A leucine at the end of a helix, flanked by other nonpolar side chains and bordered by acidic ones, marks this site on the target, a YhcH/YjgK/YiaL family protein from Bacillales.

The target sequence is: MILGSLSSWEEHSRYENSVIVETIEELKVILQLEPDLGRIEIRGNEIYVSIMALEAKSLEEQVAEKHEAYIDVHYLIEGEETIGWSPLQEGIEATKPYDAEADYALYPPSSDEILLTLKPGMFAVFFPHDVHRPGMGQPGMKIKKAVIKIHVGLLSS

The starting design, a 78-residue minibinder, is: SQRERDRKVLARLRRLLAVQLRAYAQGRFMRNMAEDPFVARYYGPDYYAILEEQEAKSRSFIRKIIAAIAEVEARLAQ

Modelled complex:
């Protein structure tokens, strides 16, 4: 998992993977265009972004998820979002097994979960081994975010 | 420099435009395929409305990109 902010992007990008750097540079251009909600392709099915507006849910309502084919970049545009993070651990069973068509599996919240609170301009990168529980906060609080999907094949050596 | 930043932004906008134009053409192809009863049954009765909304959003975004390109080109021409 990587936690960052565009407020320090110039320095962050000097030490970051080049695929992630290029992806966030494209996001910055897209956001300046003030796009409508929905999916925007950056590189076919290998890199795309979804601009979303959600209402926050309670910690009790949200389940954790992980992906296998894509890396997630969560960028907060407006509001505030709490995202739970935990490492994938052996012996933890998915509550819903991996769905290859939608690229997800669901997990129960981990007792070792760390809660991350994103403010506008902050982002978090979740790799396939990162279990994350998004969309939390004060119920009814509005969240506007960008979620970028990066196919793992672009980062493999 | 601001000119170097503008040149980089312009290159990114032109690449983004090309991607969105291709996606727009693919979306129109999918709408034509929605005449297939199997496709319509799979996605439900709102399928055409969903595709039309997506097409309109794509056109709107393309217009924003074109306007941004023109703005940067004008700055670089000064």
């Amino acid at each position: 998992m990587i936690l960052g902010s565009l407020s320090s992007w110039e320095e962050h990008s000097r030490y970051e993977n080049s695929v992630i750097v290029e992806t966030i540079e494209e996001l910055k251009v897209i956001l300046q265009l003030e796009p409508d909600l929905g999916r925007i392709e950056i590189r076919g099915n290998e890199i795309y972004v979804s601009i979303m507006a959600l209402e926050a849910k309670s910690l009790e309502e949200q389940v954790a998820e992980k992906h296998e084919a894509y890396i997630d970049v969560h960028y907060l545009i407006e509001g505030e979002e709490t995202i739970g993070w935990s490492p994938l651990q052996e012996g933890i069973e998915a509550t819903k097994p991996y769905d290859a068509e939608a690229d997800y599996a669901l997990y129960p919240p981990s007792s070792d979960e760390i809660l991350l609170t994103l403010k506008p301009g902050m982002f978090a990168v979740f790799f396939p081994h990162d279990v994350h529980r998004p969309g939390m906060g004060q119920p009814g609080m509005k969240i506007k975010k960008a979620v970028i999907k990066i196919h793992v094949g672009l980062l493999s050596s | 420099s601001q000119r170097e930043r503008d040149r980089k932004v312009l290159a990114r906008l032109r690449r983004l435009l090309a991607v969105q134009l291709r996606a727009y053409a693919q979306g129109r192809f999918m709408r034509n395929m929605a005449e297939d009863p199997f496709v319509a049954r799979y996605y439900g009765p709102d399928y055409y409305a969903i595709l039309e909304e997506q097409e309109a959003k794509s056109r709107s975004f393309i217009r924003k990109i074109i306007a941004a390109i023109a703005e940067v080109e004008a700055r670089l021409a000064q």

Every structure here is predicted, and every verdict on binding is inferred from those models without measurement. The binder's helices 1 and 3 meet the target around that leucine, Leu33. A script chooses the edits, and each mutant is compared with the parent sequence, meaning the best design so far. Edited positions always belong to the binder.

What does R12Y+F61R do, given that Arg12 in helix 1 forms salt bridges with target Glu22 and Glu26, and Phe61 in helix 3 rests against target Ile30, Leu33, Pro35 and Ile40?

The pair is predicted to be severely damaging, and the mutant cannot be placed reliably on the target. Putting a charge into a nonpolar patch is a plausible cause, although the loss of Arg12 may also contribute.

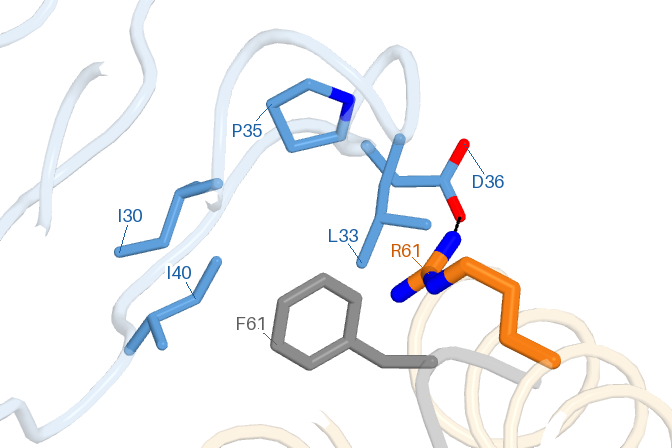
F61R is shown with the old side chain in gray, the new one in orange, and target Ile30, Leu33, Pro35, Asp36 and Ile40 in blue. Each close-up shows one of several predicted models, with close polar atoms joined by dashes; the text counts only contacts that most of the models share.

How does R12N+A23G fare, replacing the same arginine along with Ala23, a helix 1 residue that grazes target Glu41?

It is disfavored by the calculation. Asn12 only brushes target Glu25, Glu26 and Val29, and Gly23 has no stable partner. Asparagine probably offers too little reach to replace the arginine's packing, while glycine may loosen the helix.

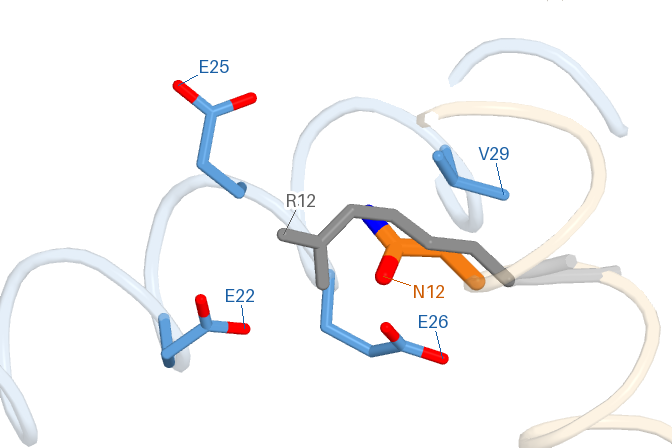
R12N appears beside target Glu22, Glu25, Glu26 and Val29.

Binder Leu16, in helix 1, leans on target Ile30, as Phe61 does. What follows from L16K+F61N?

The calculation strongly disfavors this mutant and finds no dependable binding arrangement. Both edits put polar groups where nonpolar surfaces meet, which likely removes much of the benefit of excluding water there.

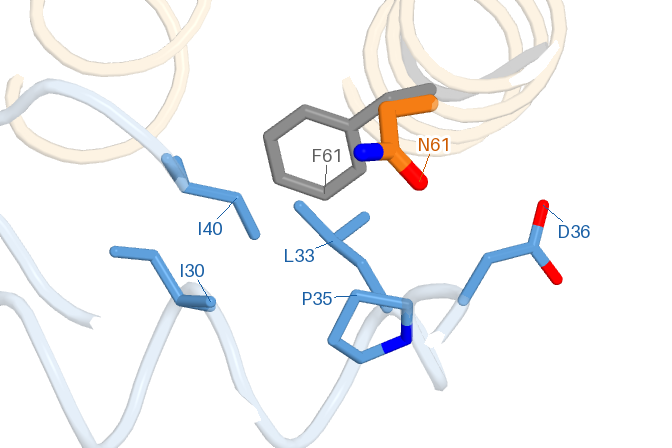
F61N is laid onto the parent's pose, with target Ile30, Leu33, Pro35, Asp36 and Ile40.

What about L13A+F61Y, which shortens a helix 1 leucine touching target Val29 and Leu33 and adds a hydroxyl to the Phe61 ring?

This combination is predicted to be very damaging. Ala13 scarcely reaches target Val29, while Tyr61 keeps the contacts with target Leu33, Pro35 and Ile40 and hydrogen-bonds to the Ile30 backbone. The binder shifts, its Arg28 pairing with target Glu41 and its Tyr43 bonding to the backbone of target Ala53. These polar gains apparently fail to repay the lost packing or the cost of burying a hydroxyl.

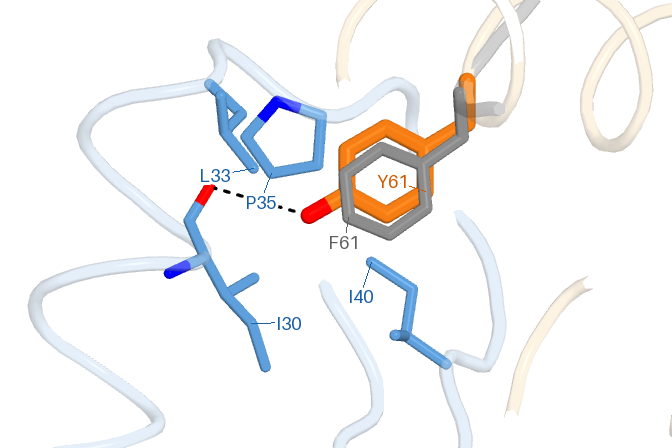
F61Y is drawn among target Ile30, Leu33, Pro35 and Ile40.

Q26L+F61L puts leucine in place of both Gln26, a helix 1 residue with no lasting target contact, and the ring on the nonpolar patch. How does it compare?

It is predicted to be tolerated, with about the same standing as the parent sequence, which is retained. Leu61 packs only against target Ile40, and target Leu33 gains binder Ile65 as a partner while losing binder Leu13. This suggests that a nonaromatic, hydrophobic side chain can serve at position 61 when its neighbors adjust.

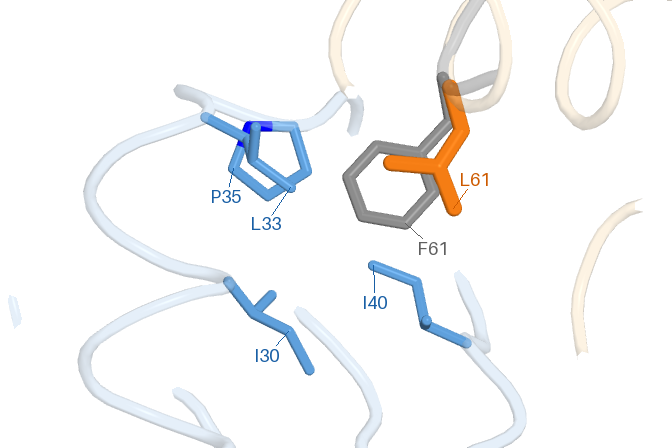
F61L is shown with target Ile30, Leu33, Pro35 and Ile40.

What happens with R12K+Q20W, which alters the salt-bridging Arg12 and Gln20, a helix 1 residue hydrogen-bonded to the backbone of target Glu41?

The mutant is heavily disfavored by the calculation, and no trustworthy complex emerges. Lysine keeps the charge but lacks arginine's broad, flat tip, and tryptophan may be too bulky to make glutamine's backbone bond. Either edit could be responsible.

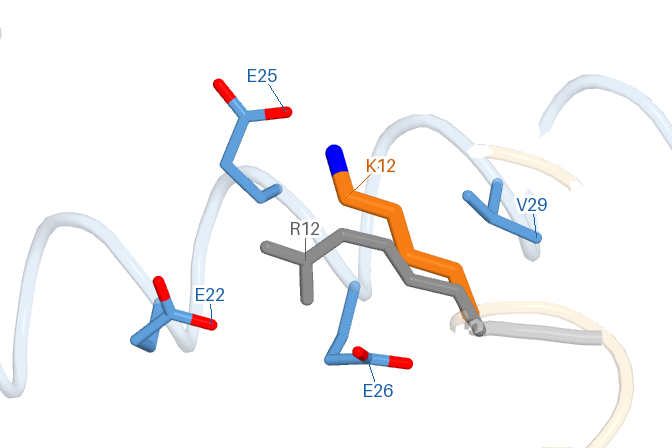
R12K is overlaid on the parent's pose beside target Glu22, Glu25, Glu26 and Val29.

In helix 3, Phe61 covers the nonpolar patch and Ile65 lightly touches target Leu33. Where does F61E+I65V lead?

These edits are predicted to be highly damaging, leaving the binder's placement uncertain. A carboxylate is costly to bury, especially near target Asp36, so the glutamate is the likelier cause, though the valine is not tested alone.

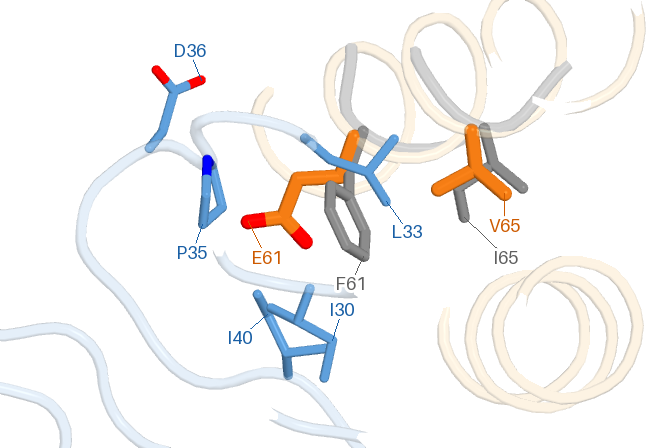
F61E+I65V is laid onto the parent's pose, with target Ile30, Leu33, Pro35, Asp36 and Ile40.

Lys64 in helix 3 hydrogen-bonds to the backbone of target Glu34, whereas Gln26 has no regular partner on the target. What is the effect of Q26M+K64M?

The calculation disfavors it. Met26 remains out of contact, and Met64 merely skims target Leu33, Glu34 and Pro35. Methionine's side chain cannot donate a hydrogen bond, so losing the link to the target backbone is a reasonable explanation.

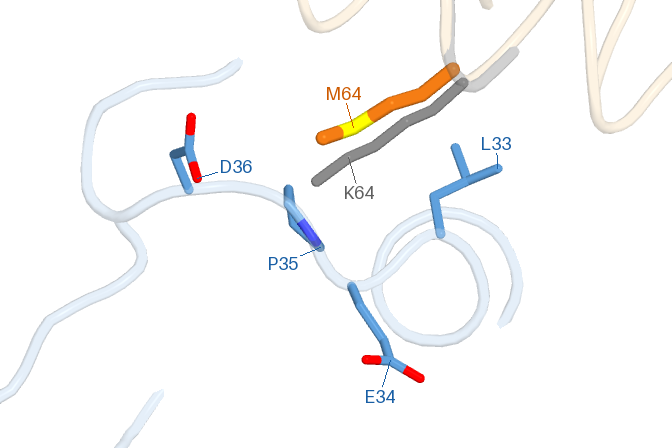
K64M appears with target Leu33, Glu34, Pro35 and Asp36.

And L16M+K64Y, which changes that lysine together with the leucine lying against target Ile30?

This mutant is strongly disfavored by the calculation and has no convincing docked position. Methionine is more flexible than leucine, and tyrosine may not reproduce the lysine's bond, but there are no reliable contacts to explain so large a drop.

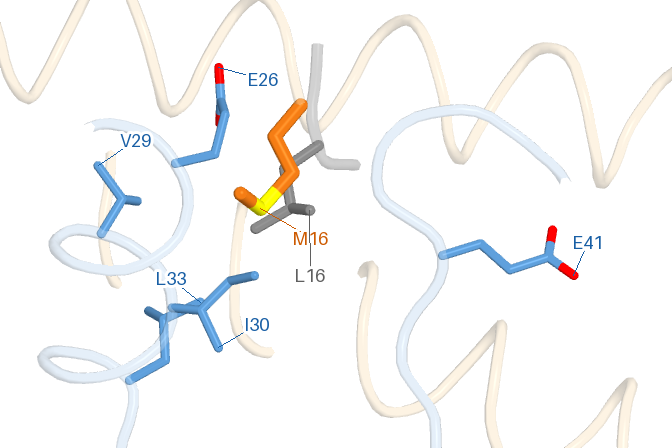
L16M is drawn with target Glu26, Val29, Ile30, Leu33 and Glu41.

How does helix 3 respond to F61P+A68V, which replaces the ring on the nonpolar patch and an alanine just within reach of target Leu33?

The change is predicted to be severely damaging. The binder adopts a different pose, with Pro61 against target Ile40 and Val68 against target Leu33. Proline lacks the backbone hydrogen that a helix uses and covers less surface than phenylalanine, so both fold and packing may suffer.

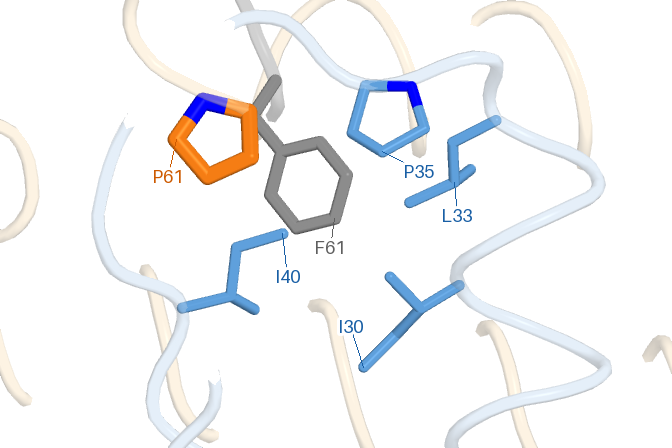
F61P is shown near target Ile30, Leu33, Pro35 and Ile40.

L16W+F61T enlarges one binder neighbor of target Ile30 and shrinks the other. What comes of the trade?

It is sharply disfavored by the calculation, which cannot settle on a bound arrangement. Threonine is probably too small and polar for the patch, and a tryptophan projecting from another helix may crowd the interface without filling the gap.

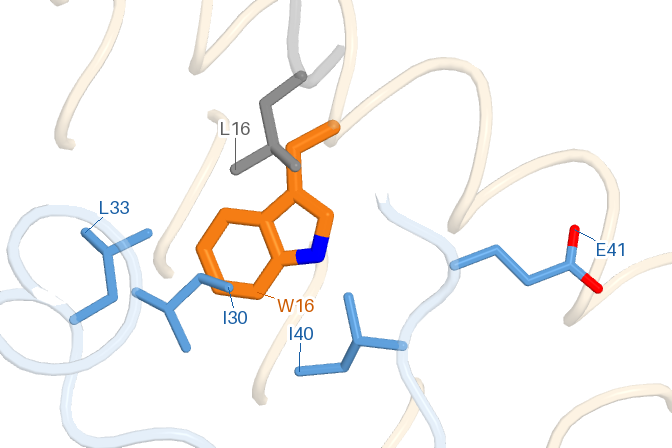
L16W appears among target Ile30, Leu33, Ile40 and Glu41.

What does R12F+S60R do, replacing the arginine paired with target Glu22 and Glu26 and a helix 3 serine that grazes target Asp36?

The pair is predicted to be advantageous, and this mutant becomes the parent sequence. Phe12 lies against target Glu26, Val29 and Ile30, and Arg60 forms a salt bridge with target Asp36. Nearby packing rearranges: binder Val9 meets target Val29, binder Leu13 leaves target Leu33, and binder Leu16 and Phe61 leave target Ile30. The ring plausibly extends the nonpolar interface while Arg60 supplies a charge pair elsewhere. Neither edit can be credited alone, though the result hints that F61R was the main trouble in R12Y+F61R.

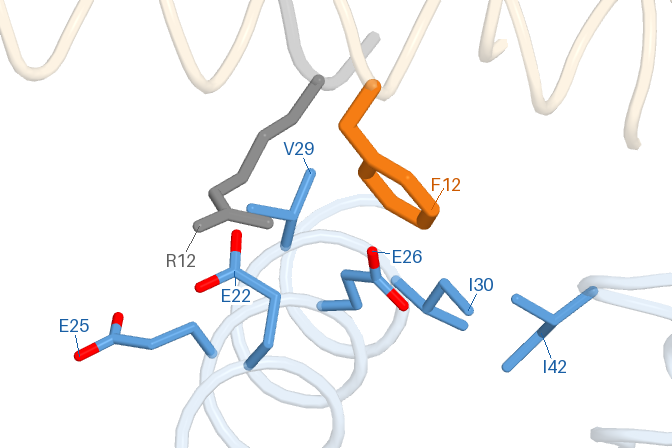
R12F is shown with target Glu22, Glu25, Glu26, Val29, Ile30 and Ile42.

Neither Gln54 nor Arg63, both in helix 3, touches the target consistently. How does Q54W+R63A fare?

It is predicted to be tolerated, making essentially no difference, and is not carried forward. Trp54 and Ala63 also stay clear of the target, which probably explains why such large chemical changes matter so little.

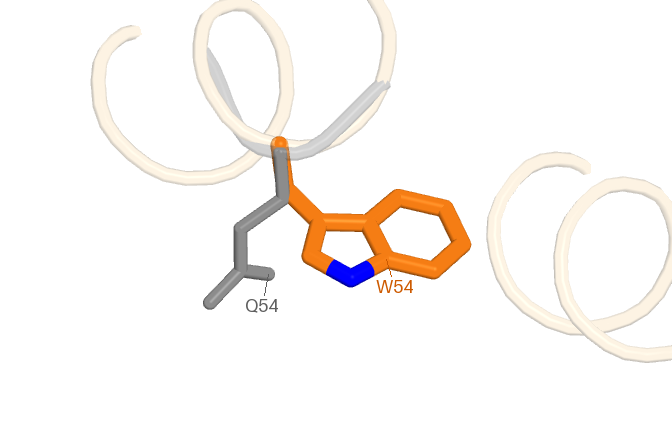
Q54W is shown with no target residue near enough to draw.

Ala56 and Ser58, also in helix 3, likewise lack steady target partners. What follows from A56P+S58H?

The calculation favors this mutant, so both edits join the parent sequence. Neither new side chain engages the target, but the pose shifts: in a binder loop, Arg28 forms a salt bridge with target Glu41, and Met30 settles against target Asp36 and Gly38. Proline early in helix 3 might alter how the binder sits, but the contacts do not reveal which edit is responsible or how.

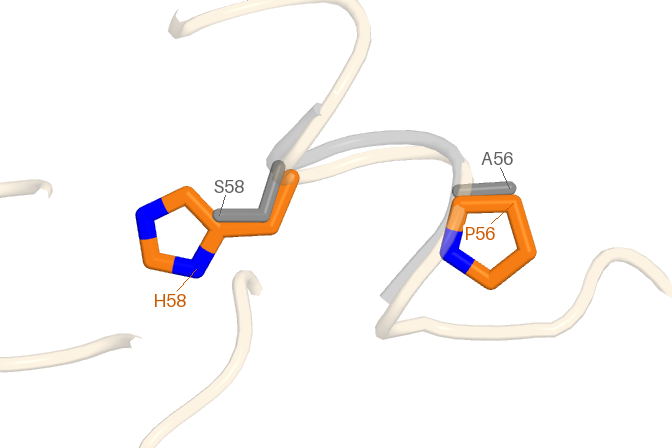
A56P+S58H is shown with no target residue within drawing range.

What about Q54W+R59E, which combines the same tryptophan with a charge reversal at Arg59, another helix 3 residue without a lasting target contact?

This pairing is predicted to be damaging. Both new residues stay off the target, yet binder Met30 loses target Gly38, and binder Arg31 parts from the like-charged target Arg39. Meanwhile binder Met33 gains target Gly38, and binder Lys64 bonds to the backbone of target Leu33. Since Q54W is tolerated in an earlier mutant, suspicion falls on adding negative charge near an acidic site, although the parent sequences differ.

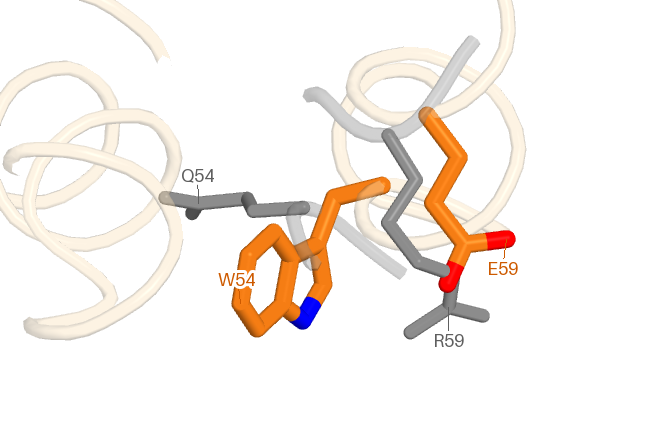
Q54W+R59E appears with no target residue close enough to include.

Binder Glu52, in a loop, sits near the like charge of target Asp36, while Lys57 in helix 3 lies against that aspartate and hydrogen-bonds to the backbone of target Leu37. What happens with E52N+K57G?

The mutant is strongly disfavored by the calculation and yields no credible complex. Any relief of repulsion is presumably outweighed by losing the lysine's contacts and placing a flexible glycine in a helix.

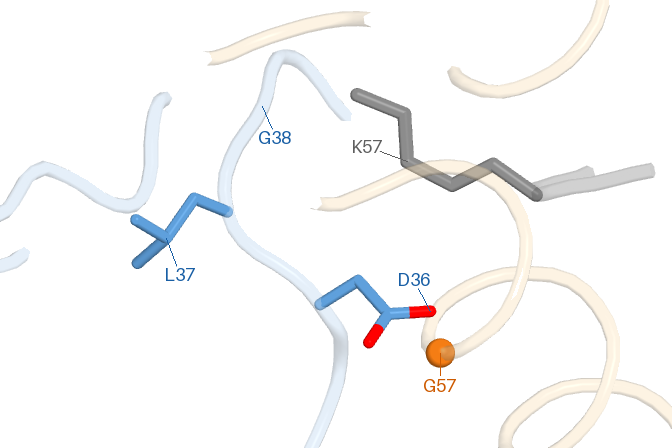
K57G is laid onto the parent's pose beside target Asp36, Leu37 and Gly38.

How does A18P+K57G compare, replacing that lysine along with Ala18, a helix 1 residue with no stable target contact?

It too is predicted to be very damaging, with no well-defined placement. The shared K57G edit points to Lys57 as important, but proline in the middle of helix 1 could be disruptive by itself.

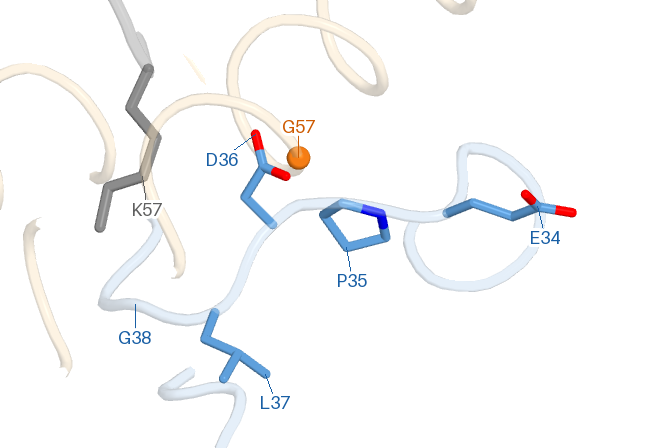
K57G is overlaid on the parent's pose with target Glu34, Pro35, Asp36, Leu37 and Gly38.

Which design stands best overall?

It carries R12F+A56P+S58H+S60R, has a confidently modelled interface, and is very strongly favored over the start by the calculation.

Its sequence is: SQRERDRKVLAFLRRLLAVQLRAYAQGRFMRNMAEDPFVARYYGPDYYAILEEQEPKHRRFIRKIIAAIAEVEARLAQ

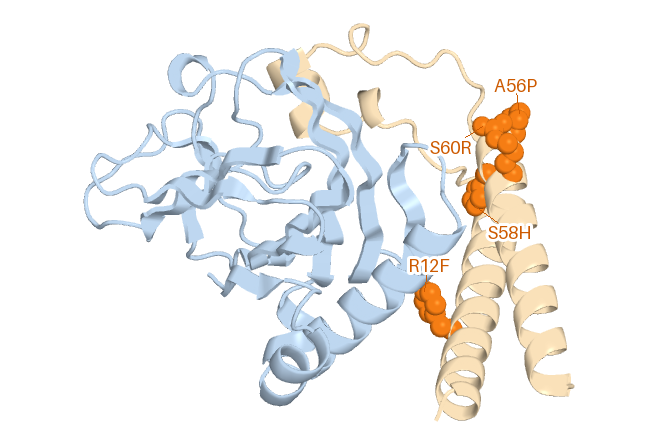
The whole final complex shows the target in pale blue, the binder in pale orange, and side chains that differ from the start as orange spheres.

So what does this target want from a binder?

The predictions favor nonpolar cover over target Val29, Ile30, Leu33, Pro35 and Ile40, supplied by binder Phe12 and Phe61 with help from Val9 and Leu13. Position 61 appears to need a sizable hydrophobic side chain. Leucine is tolerated, whereas every mutant with a charged or polar residue, tyrosine or proline there fares far worse, always alongside a second edit.

Around that patch, the models favor positive side chains facing acids: binder Arg15, Arg28 and Arg60 pair with target Glu26, Glu41 and Asp36, respectively. They also favor keeping hydrogen-bond donors at binder Gln20, Lys57 and Lys64, which reach the target backbone. The binder's middle section adds further contacts in the final model, including Phe38 and Tyr43 on target Leu54 and Arg41 with target Glu65, but no mutant tests them.

The predictions argue against charge in the nonpolar patch, against glycine or mid-helix proline, and tentatively against extra acidic residues. Positions away from the target still deserve attention, since edits there can shift the modelled interface for better or worse.